Scientist: We have a 126-residue nanobody against a DUF4440 domain-containing protein from Erythrobacteraceae.

Target: MQSYNAGDAEAAARHYAPDAFVFIPGQELRTGRDEIRANISRFMADPNFALAYENERLDVAASNDLAYSRGLLTVSYTDPATDAVRTIQSHYLLVMRRDPNDGWQVVQDISF

Starting nanobody: EVQLVESGGGLVQAGDSLRLSCTASGRTFSNSAIAWFRQAPGKEREFVSVILWDTGFSDYADSVRGRFSISADSAKNTVYLQMNSLKPEDTAVYYCAVSRNFNFLLRGIPSQYDHWGQGTQVTVSS

Modelled complex:
């Protein structure tokens, strides 16, 4: 499992498209870079926050303008109800669109 | 385990082109993402480009998009970085790195990459 720091969170937020959506079960849908950056910043303020991705599949459309990445996601965080570290394993799907000027950006980020 | 050797660096003038090579030994690049990073004096290591060996998926840092091109040669187990229209700002040590657990959102994060080459110096004079 790779740990990520605050600078990593800012870098990750920049890879989201302006019209991106983030869906995490049990949470409100987040849309747009401001909401997504705020959520990432909130997680990064947790000293027990850790995130690991394991890509299992990435496919690119023949038109080279749409791609997806899916795999396994492991998240650790401080449970606010118990103050104990909790670790959750789930799956992710990223859908990415290529902008000629800005390169590949995430438009859908779905945990399940 | 894999070892990476970069080559092709040198001293050139602004506007020139250069091609860097990253060759693996010990095993092939299958199931791997191969990236170029660079580090200028007094700066942190920064992402330049990445290619996924098996799919050819590739992307670039904004500062080099349109000028640099990444490609792979499976017969030689080698990844190339073609650098065109070089600028003094491109002066850096260029590192090849490989990861088998690639995540797109973190493609520019050095800790994602398991193995690193020794680096090759590129110097662009004005």
């Amino acid at each position: 499992m790779q740990s990520y720091n605050a600078g990593d969170a800012e870098a990750a937020a920049r890879h989201y498209a302006p019209d991106a959506f983030v869906f995490i079960p049990g949470q409100e849908l987040r849309t747009g870079r401001d909401e997504i950056r705020a959520n990432i910043s909130r997680f990064m303020a947790d000293p027990n926050f850790a995130l690991a991705y394991e890509n299992e599949r990435l496919d690119v459309a023949a038109s080279n303008d749409l791609a997806y990445s899916r795999g396994l996601l492991t998240v650790s965080y401080t449970d606010p109800a118990t103050d104990a570290v909790r670790t959750i394993q789930s799956h992710y799907l990223l859908v990415m669109r290529r902008d000629p000027n800005d390169g590949w950006q995430v438009v859908q980020d779905i945990s399940f | 385990e894999v070892q990476l050797v970069e080559s092709g660096g040198g001293l050139v003038q602004a506007g020139d082109s250069l091609r860097l090579s990253c060759t693996a030994s010990g095993r092939t690049f299958s199931n791997s993402a191969i990236a170029w990073f660079r580090q200028a004096p007094g700066k942190e290591r920064e992402f330049v480009s990445v290619i996924l060996w098996d799919t050819g998926f590739s992307d670039y840092a904004d500062s080099v998009r349109g000028r640099f091109s990444i490609s792979a040669d499976s017969a030689k187990n080698t990844v190339y970085l073609q650098m065109n229209s070089l600028k003094p700002e491109d002066t850096a040590v260029y590192y090849c790195a490989v990861s088998r657990n690639f995540n797109f959102l973190l493609r520019g994060i050095p800790s994602q990459y398991d193995h690193w080459g020794q680096g090759t110096q590129v110097t662009v004079s004005s």

How does it sit?

Colleague: All structures and binding effects here are computed predictions, not measurements. Numbering runs sequentially along each chain, not by an antibody scheme. The nanobody's CDR2 lies against the target's strand residues Leu58, Val60 and Trp104. CDR3 reaches Tyr53, Leu94, Met96 and Val106 on the strands, and Asp8 and His15 on a helix. The starting design is our first reference, and each mutation is made on the best design so far.

Scientist: With valine in place of the binder's Phe57, would you expect a stronger or weaker binder?

Colleague: Weaker, by prediction. This CDR2 ring spans the target's Leu58, Val60 and Trp104, whereas valine reaches only Val60. It is still hydrophobic, but probably too short to cover the patch.

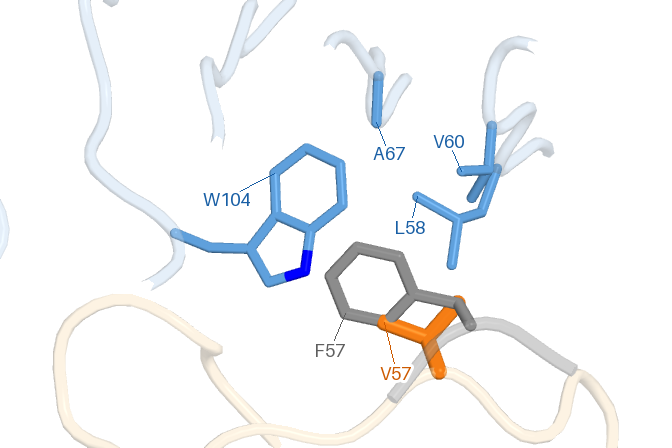
Valine in place of Phe57 near the target's Leu58, Val60 and Trp104, with the old side chain gray, the new one orange and target residues blue. In every panel, a dashed line is a polar contact in that particular model; the discussion ignores those that don't recur across predictions.

Scientist: Which binds more tightly, the reference or a mutant with glycine in place of Leu105?

Colleague: The reference is predicted to. This CDR3 leucine rests against the target's Tyr16, Leu94 and Val106, which glycine only grazes. Removing the side chain likely leaves a hydrophobic hollow unfilled.

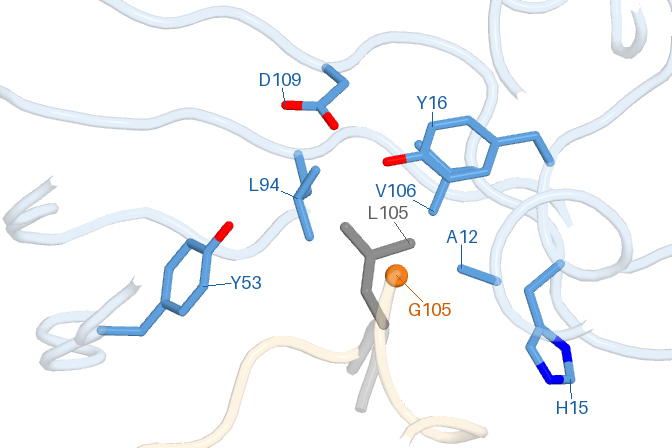
Glycine in place of Leu105, with the target's Tyr16, Leu94 and Val106.

Scientist: Will the target be held less tightly with isoleucine in place of Asp59?

Colleague: Yes, less tightly in the model. The aspartate, in CDR2, touches the target's Trp104 and hydrogen-bonds to its backbone. Isoleucine keeps the touch, but its hydrocarbon side chain cannot make that bond, which may explain the drop.

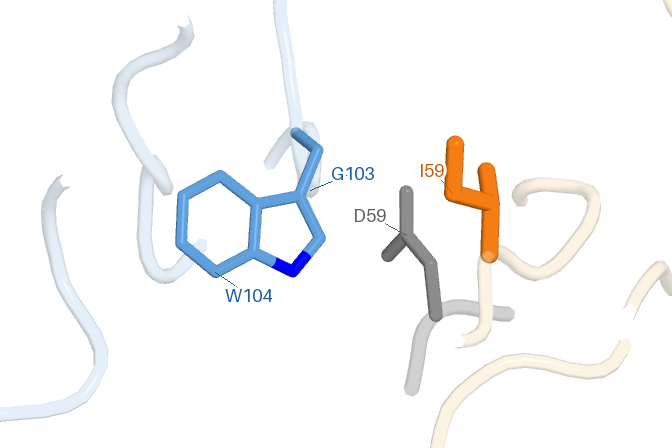
Isoleucine in place of Asp59, with the target's Gly103 and Trp104.

Scientist: Say we put glycine in place of the binder's Phe104. Gain, loss or no real change?

Colleague: A large predicted loss. The CDR3 phenylalanine contacts the target's Met96, Trp104, Gln105 and Val106, while the mutant has no reliable placement to inspect. Glycine removes nonpolar surface and loosens the backbone, and either could matter.

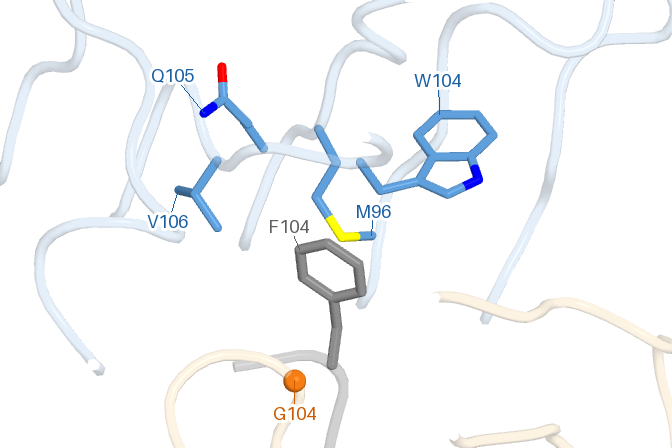
Glycine in place of Phe104, with the target's Met96, Trp104, Gln105 and Val106.

Scientist: Is a mutant with serine in place of Thr55 a poorer binder?

Colleague: No, it is predicted to be better, and becomes the reference. Both side chains just brush the target's Leu58 from CDR2. Elsewhere, the binder's Asp62 moves away from the like-charged target Asp102, perhaps easing repulsion, but binder Asp59 loses its hydrogen bond. The contacts give no clear explanation.

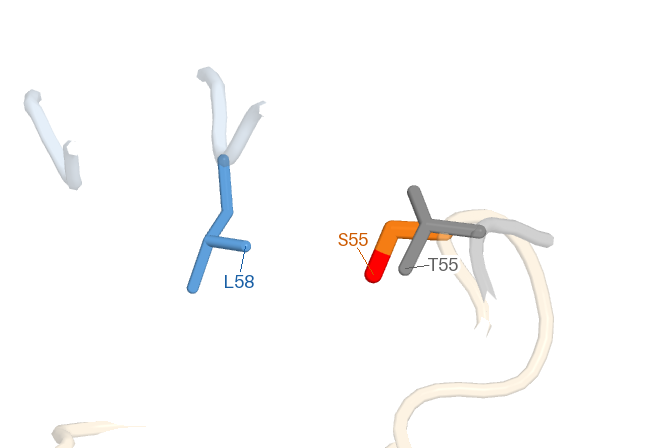
Serine in place of Thr55, with the target's Leu58.

Scientist: Does serine in place of Phe102 improve on that reference?

Colleague: No, predicted binding declines. This CDR3 ring only skims the target's Asn55 and Leu58, and serine skims Tyr53 and Asn55. However, the binder's Leu52, Asn103 and Phe104 each lose a contact, and new hydrogen bonds elsewhere apparently don't compensate. The ring may help position its neighbors.

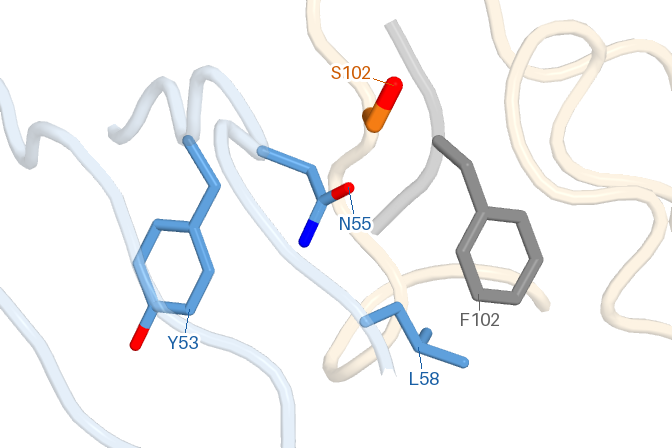
Serine in place of Phe102, with the target's Tyr53, Asn55 and Leu58.

Scientist: And histidine in place of Asn103, stronger or weaker?

Colleague: Stronger in the prediction, so it joins Ser55 in the reference. At this CDR3 position asparagine meets the target's Tyr53, while histidine meets both Tyr53 and Tyr92. A flat, polar ring plausibly suits these tyrosines. The binder's Asn101 also settles against Tyr53 and hydrogen-bonds to its backbone.

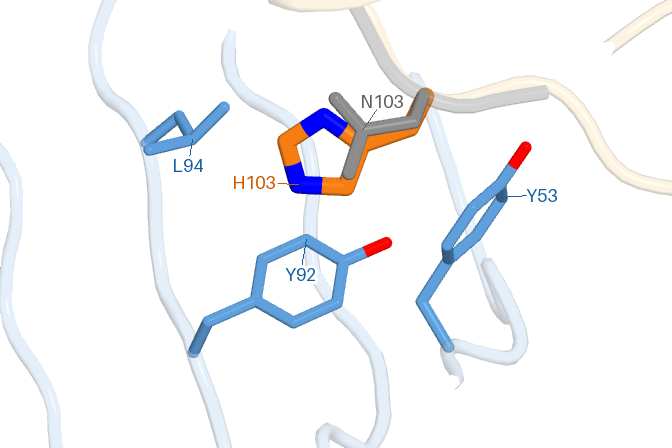
Histidine in place of Asn103, with the target's Tyr53, Tyr92 and Leu94.

Scientist: Compare aspartate in place of Ser55 with the reference. Which holds the target more tightly?

Colleague: The reference, as modelled. Serine lightly touches the target's Leu58 and Val60, while aspartate presses on Leu58, setting a charge against a hydrophobic side chain. That is probably unfavorable, as is the return of binder Asp62 toward target Asp102.

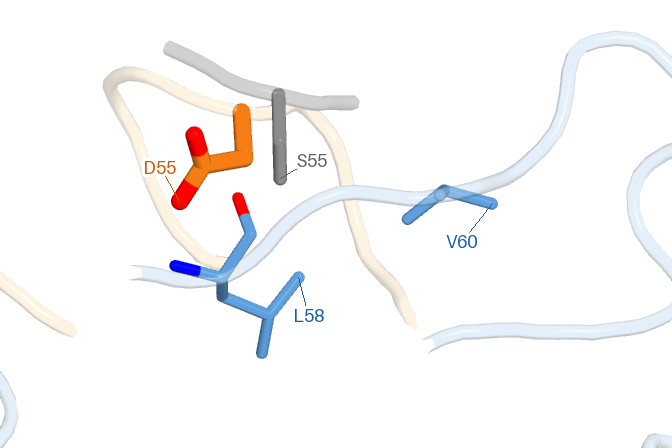
Aspartate in place of Ser55, with the target's Leu58 and Val60.

Scientist: Does the grip loosen with leucine in place of Phe57?

Colleague: Yes, it is predicted to. In this reference the ring covers the target's Leu58, Val60, Ala67 and Trp104. Leucine keeps only Val60 and Trp104, so it seems to lack the reach, even though binder Asp59 regains its hydrogen bond.

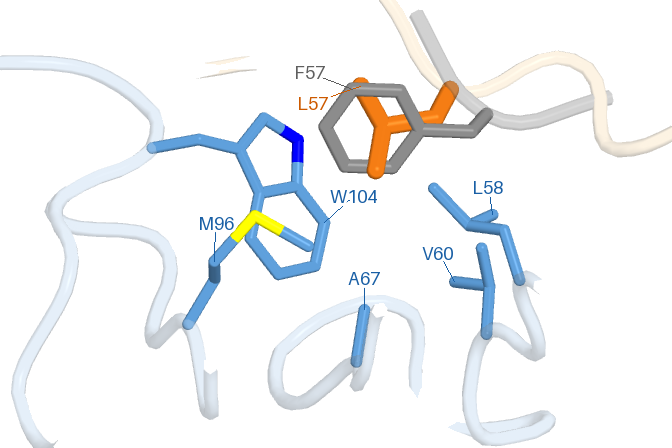
Leucine in place of Phe57, with the target's Leu58, Val60, Ala67 and Trp104.

Scientist: Suppose we use methionine in place of Phe57. Gain, loss or no real change?

Colleague: No real change is predicted, so phenylalanine stays. Methionine keeps the target's Leu58, Val60 and Trp104, and trades Ala67 for Met96. Its long, flexible chain spans what valine and leucine cannot, suggesting that hydrophobic reach matters more than aromaticity.

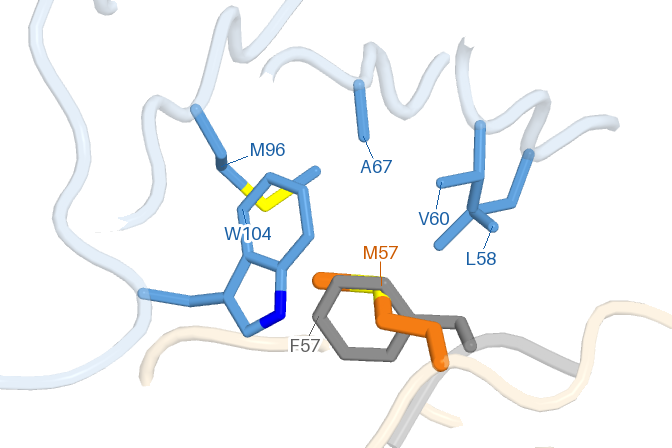
Methionine in place of Phe57, with the target's Leu58, Val60, Met96 and Trp104.

Scientist: Would tryptophan in place of Asp59 make a poorer binder?

Colleague: Yes, far poorer by prediction. The reference aspartate lies against the target's Trp104, but the mutant settles into no trustworthy arrangement. A bulky indole may simply not fit so close to the target's strand.

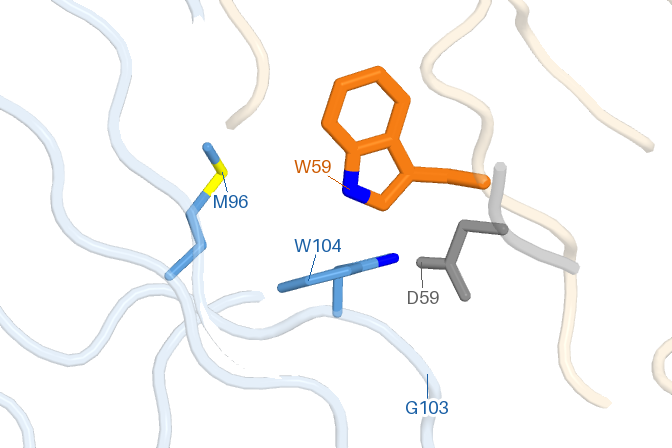
Tryptophan in place of Asp59, with the target's Met96, Gly103 and Trp104.

Scientist: Is binding improved by valine in place of Leu105?

Colleague: No, it is expected to decline. Of leucine's target partners, Tyr16, Leu94 and Val106, valine retains only Tyr16. The backbone hydrogen bond between binder Ser58 and target Trp104 also goes. As with glycine, the side chain looks too short to bridge the site.

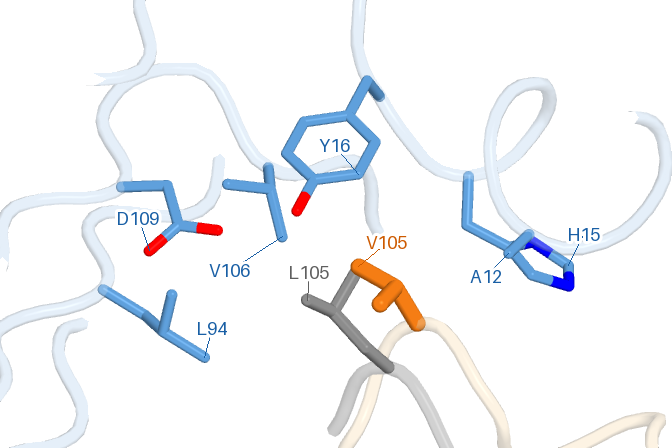
Valine in place of Leu105, with the target's Tyr16, Leu94 and Val106.

Scientist: Would valine in place of His103 give a stronger or weaker binder?

Colleague: Much weaker, the prediction says. Histidine contacts the target's Tyr53 and Tyr92, whereas valine leaves Tyr92 and lies against Leu51, Ala52 and Tyr53. Binder Asn101 loses its hydrogen bond to Tyr53 too. Touching more residues doesn't help here, perhaps because the branched side chain displaces the loop.

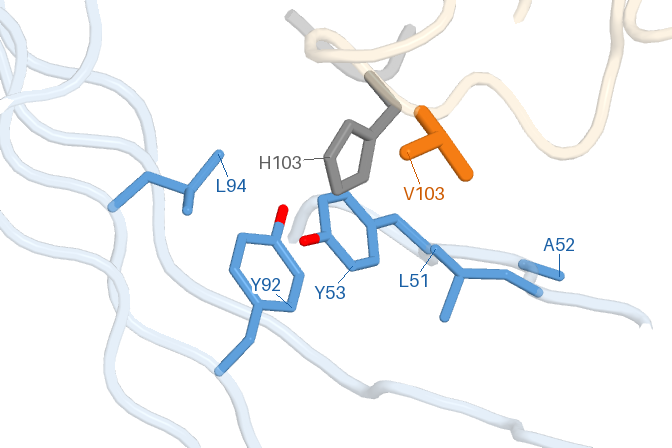
Valine in place of His103, with the target's Leu51, Ala52, Tyr53 and Tyr92.

Scientist: Which binds more tightly, the reference or a mutant with proline in place of Phe104?

Colleague: The mutant is predicted to, and it becomes the reference, keeping Ser55 and His103. Proline gives up the target's Trp104, Gln105 and Val106, retains Met96, and gains Ser69 and Leu94. Binder Asp59 also recovers its hydrogen bond. Unlike glycine, proline offers a nonpolar ring and restricts the backbone, so it may hold CDR3 in a suitable shape.

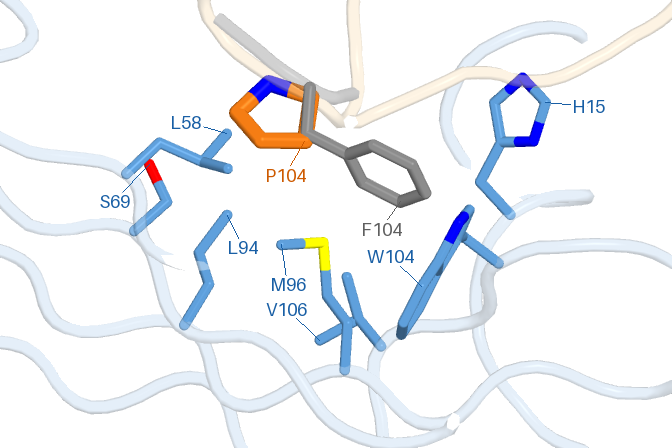
Proline in place of Phe104, with the target's Ser69, Leu94, Met96 and Trp104.

Scientist: Is the target bound less tightly with leucine in place of Asp59?

Colleague: Yes, far less tightly in the model. Aspartate now touches the target's Gly103 and Trp104 and hydrogen-bonds to the Trp104 backbone. Leucine keeps only the side-on contact with Trp104. Binder Ser58 and Arg65 also lose hydrogen bonds, to target Trp104 and Asn101 respectively. A nonpolar group seems to unsettle this polar edge.

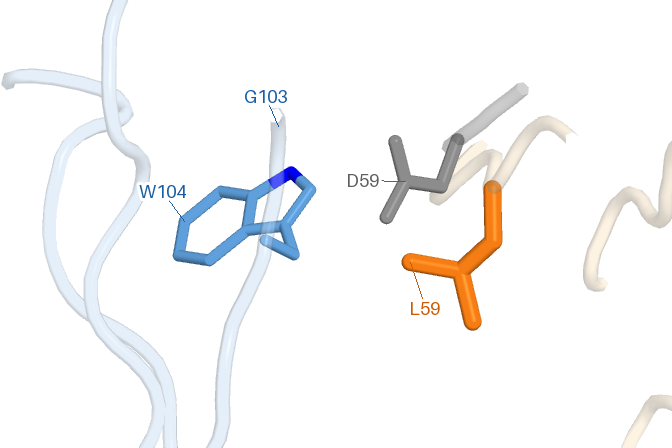
Leucine in place of Asp59, with the target's Gly103 and Trp104.

Scientist: Say we put leucine in place of Phe57 now that Pro104 is present. Gain, loss or no real change?

Colleague: A large predicted loss, bigger than before. Phenylalanine here covers the target's Leu58, Val60, Met96 and Trp104, and the mutant has no dependable binding position. With the ring at binder position 104 gone, the interface may lean more on Phe57.

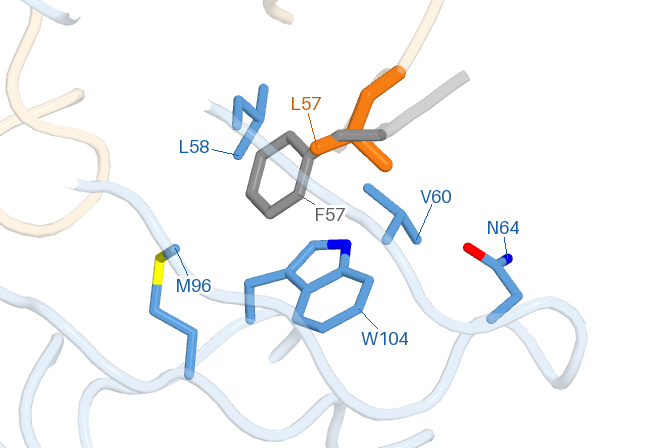
Leucine in place of Phe57 in the Pro104 design, with the target's Leu58, Val60, Met96 and Trp104.

Scientist: Which design comes out best overall?

Colleague: The one with serine in place of Thr55, histidine in place of Asn103 and proline in place of Phe104. It is predicted to bind far better than the start, with a confidently modelled interface.

Final nanobody: EVQLVESGGGLVQAGDSLRLSCTASGRTFSNSAIAWFRQAPGKEREFVSVILWDSGFSDYADSVRGRFSISADSAKNTVYLQMNSLKPEDTAVYYCAVSRNFHPLLRGIPSQYDHWGQGTQVTVSS

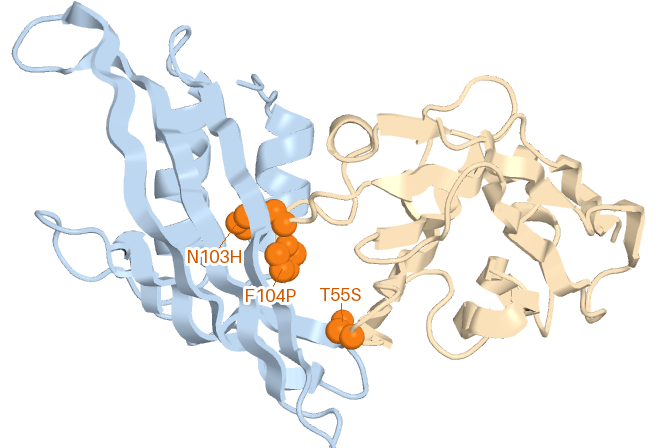
The final complex, with the target pale blue, the binder pale orange and the side chains that differ from the start as orange spheres.

Scientist: So what does this target want from a binder?

Colleague: The predictions favor well-fitted hydrophobic side chains bordered by hydrogen bonds to the target's backbone. In CDR2, position 57 needs reach across the target's Leu58, Val60 and Trp104. Phenylalanine supplies it, and methionine matches it in the one background tested. Aspartate is favored at 59, beside the target's Trp104 backbone, and a small, neutral serine at 55.

In CDR3, they favor keeping phenylalanine at 102, with histidine at 103 against the target's Tyr53 and Tyr92, proline at 104 against its Ser69, Leu94 and Met96, and leucine at 105 between its Tyr16 and Val106.

They argue against valine or leucine at binder position 57, large nonpolar residues at 59, aspartate at 55, serine at 102, valine at 103, glycine at 104 and anything shorter than leucine at 105.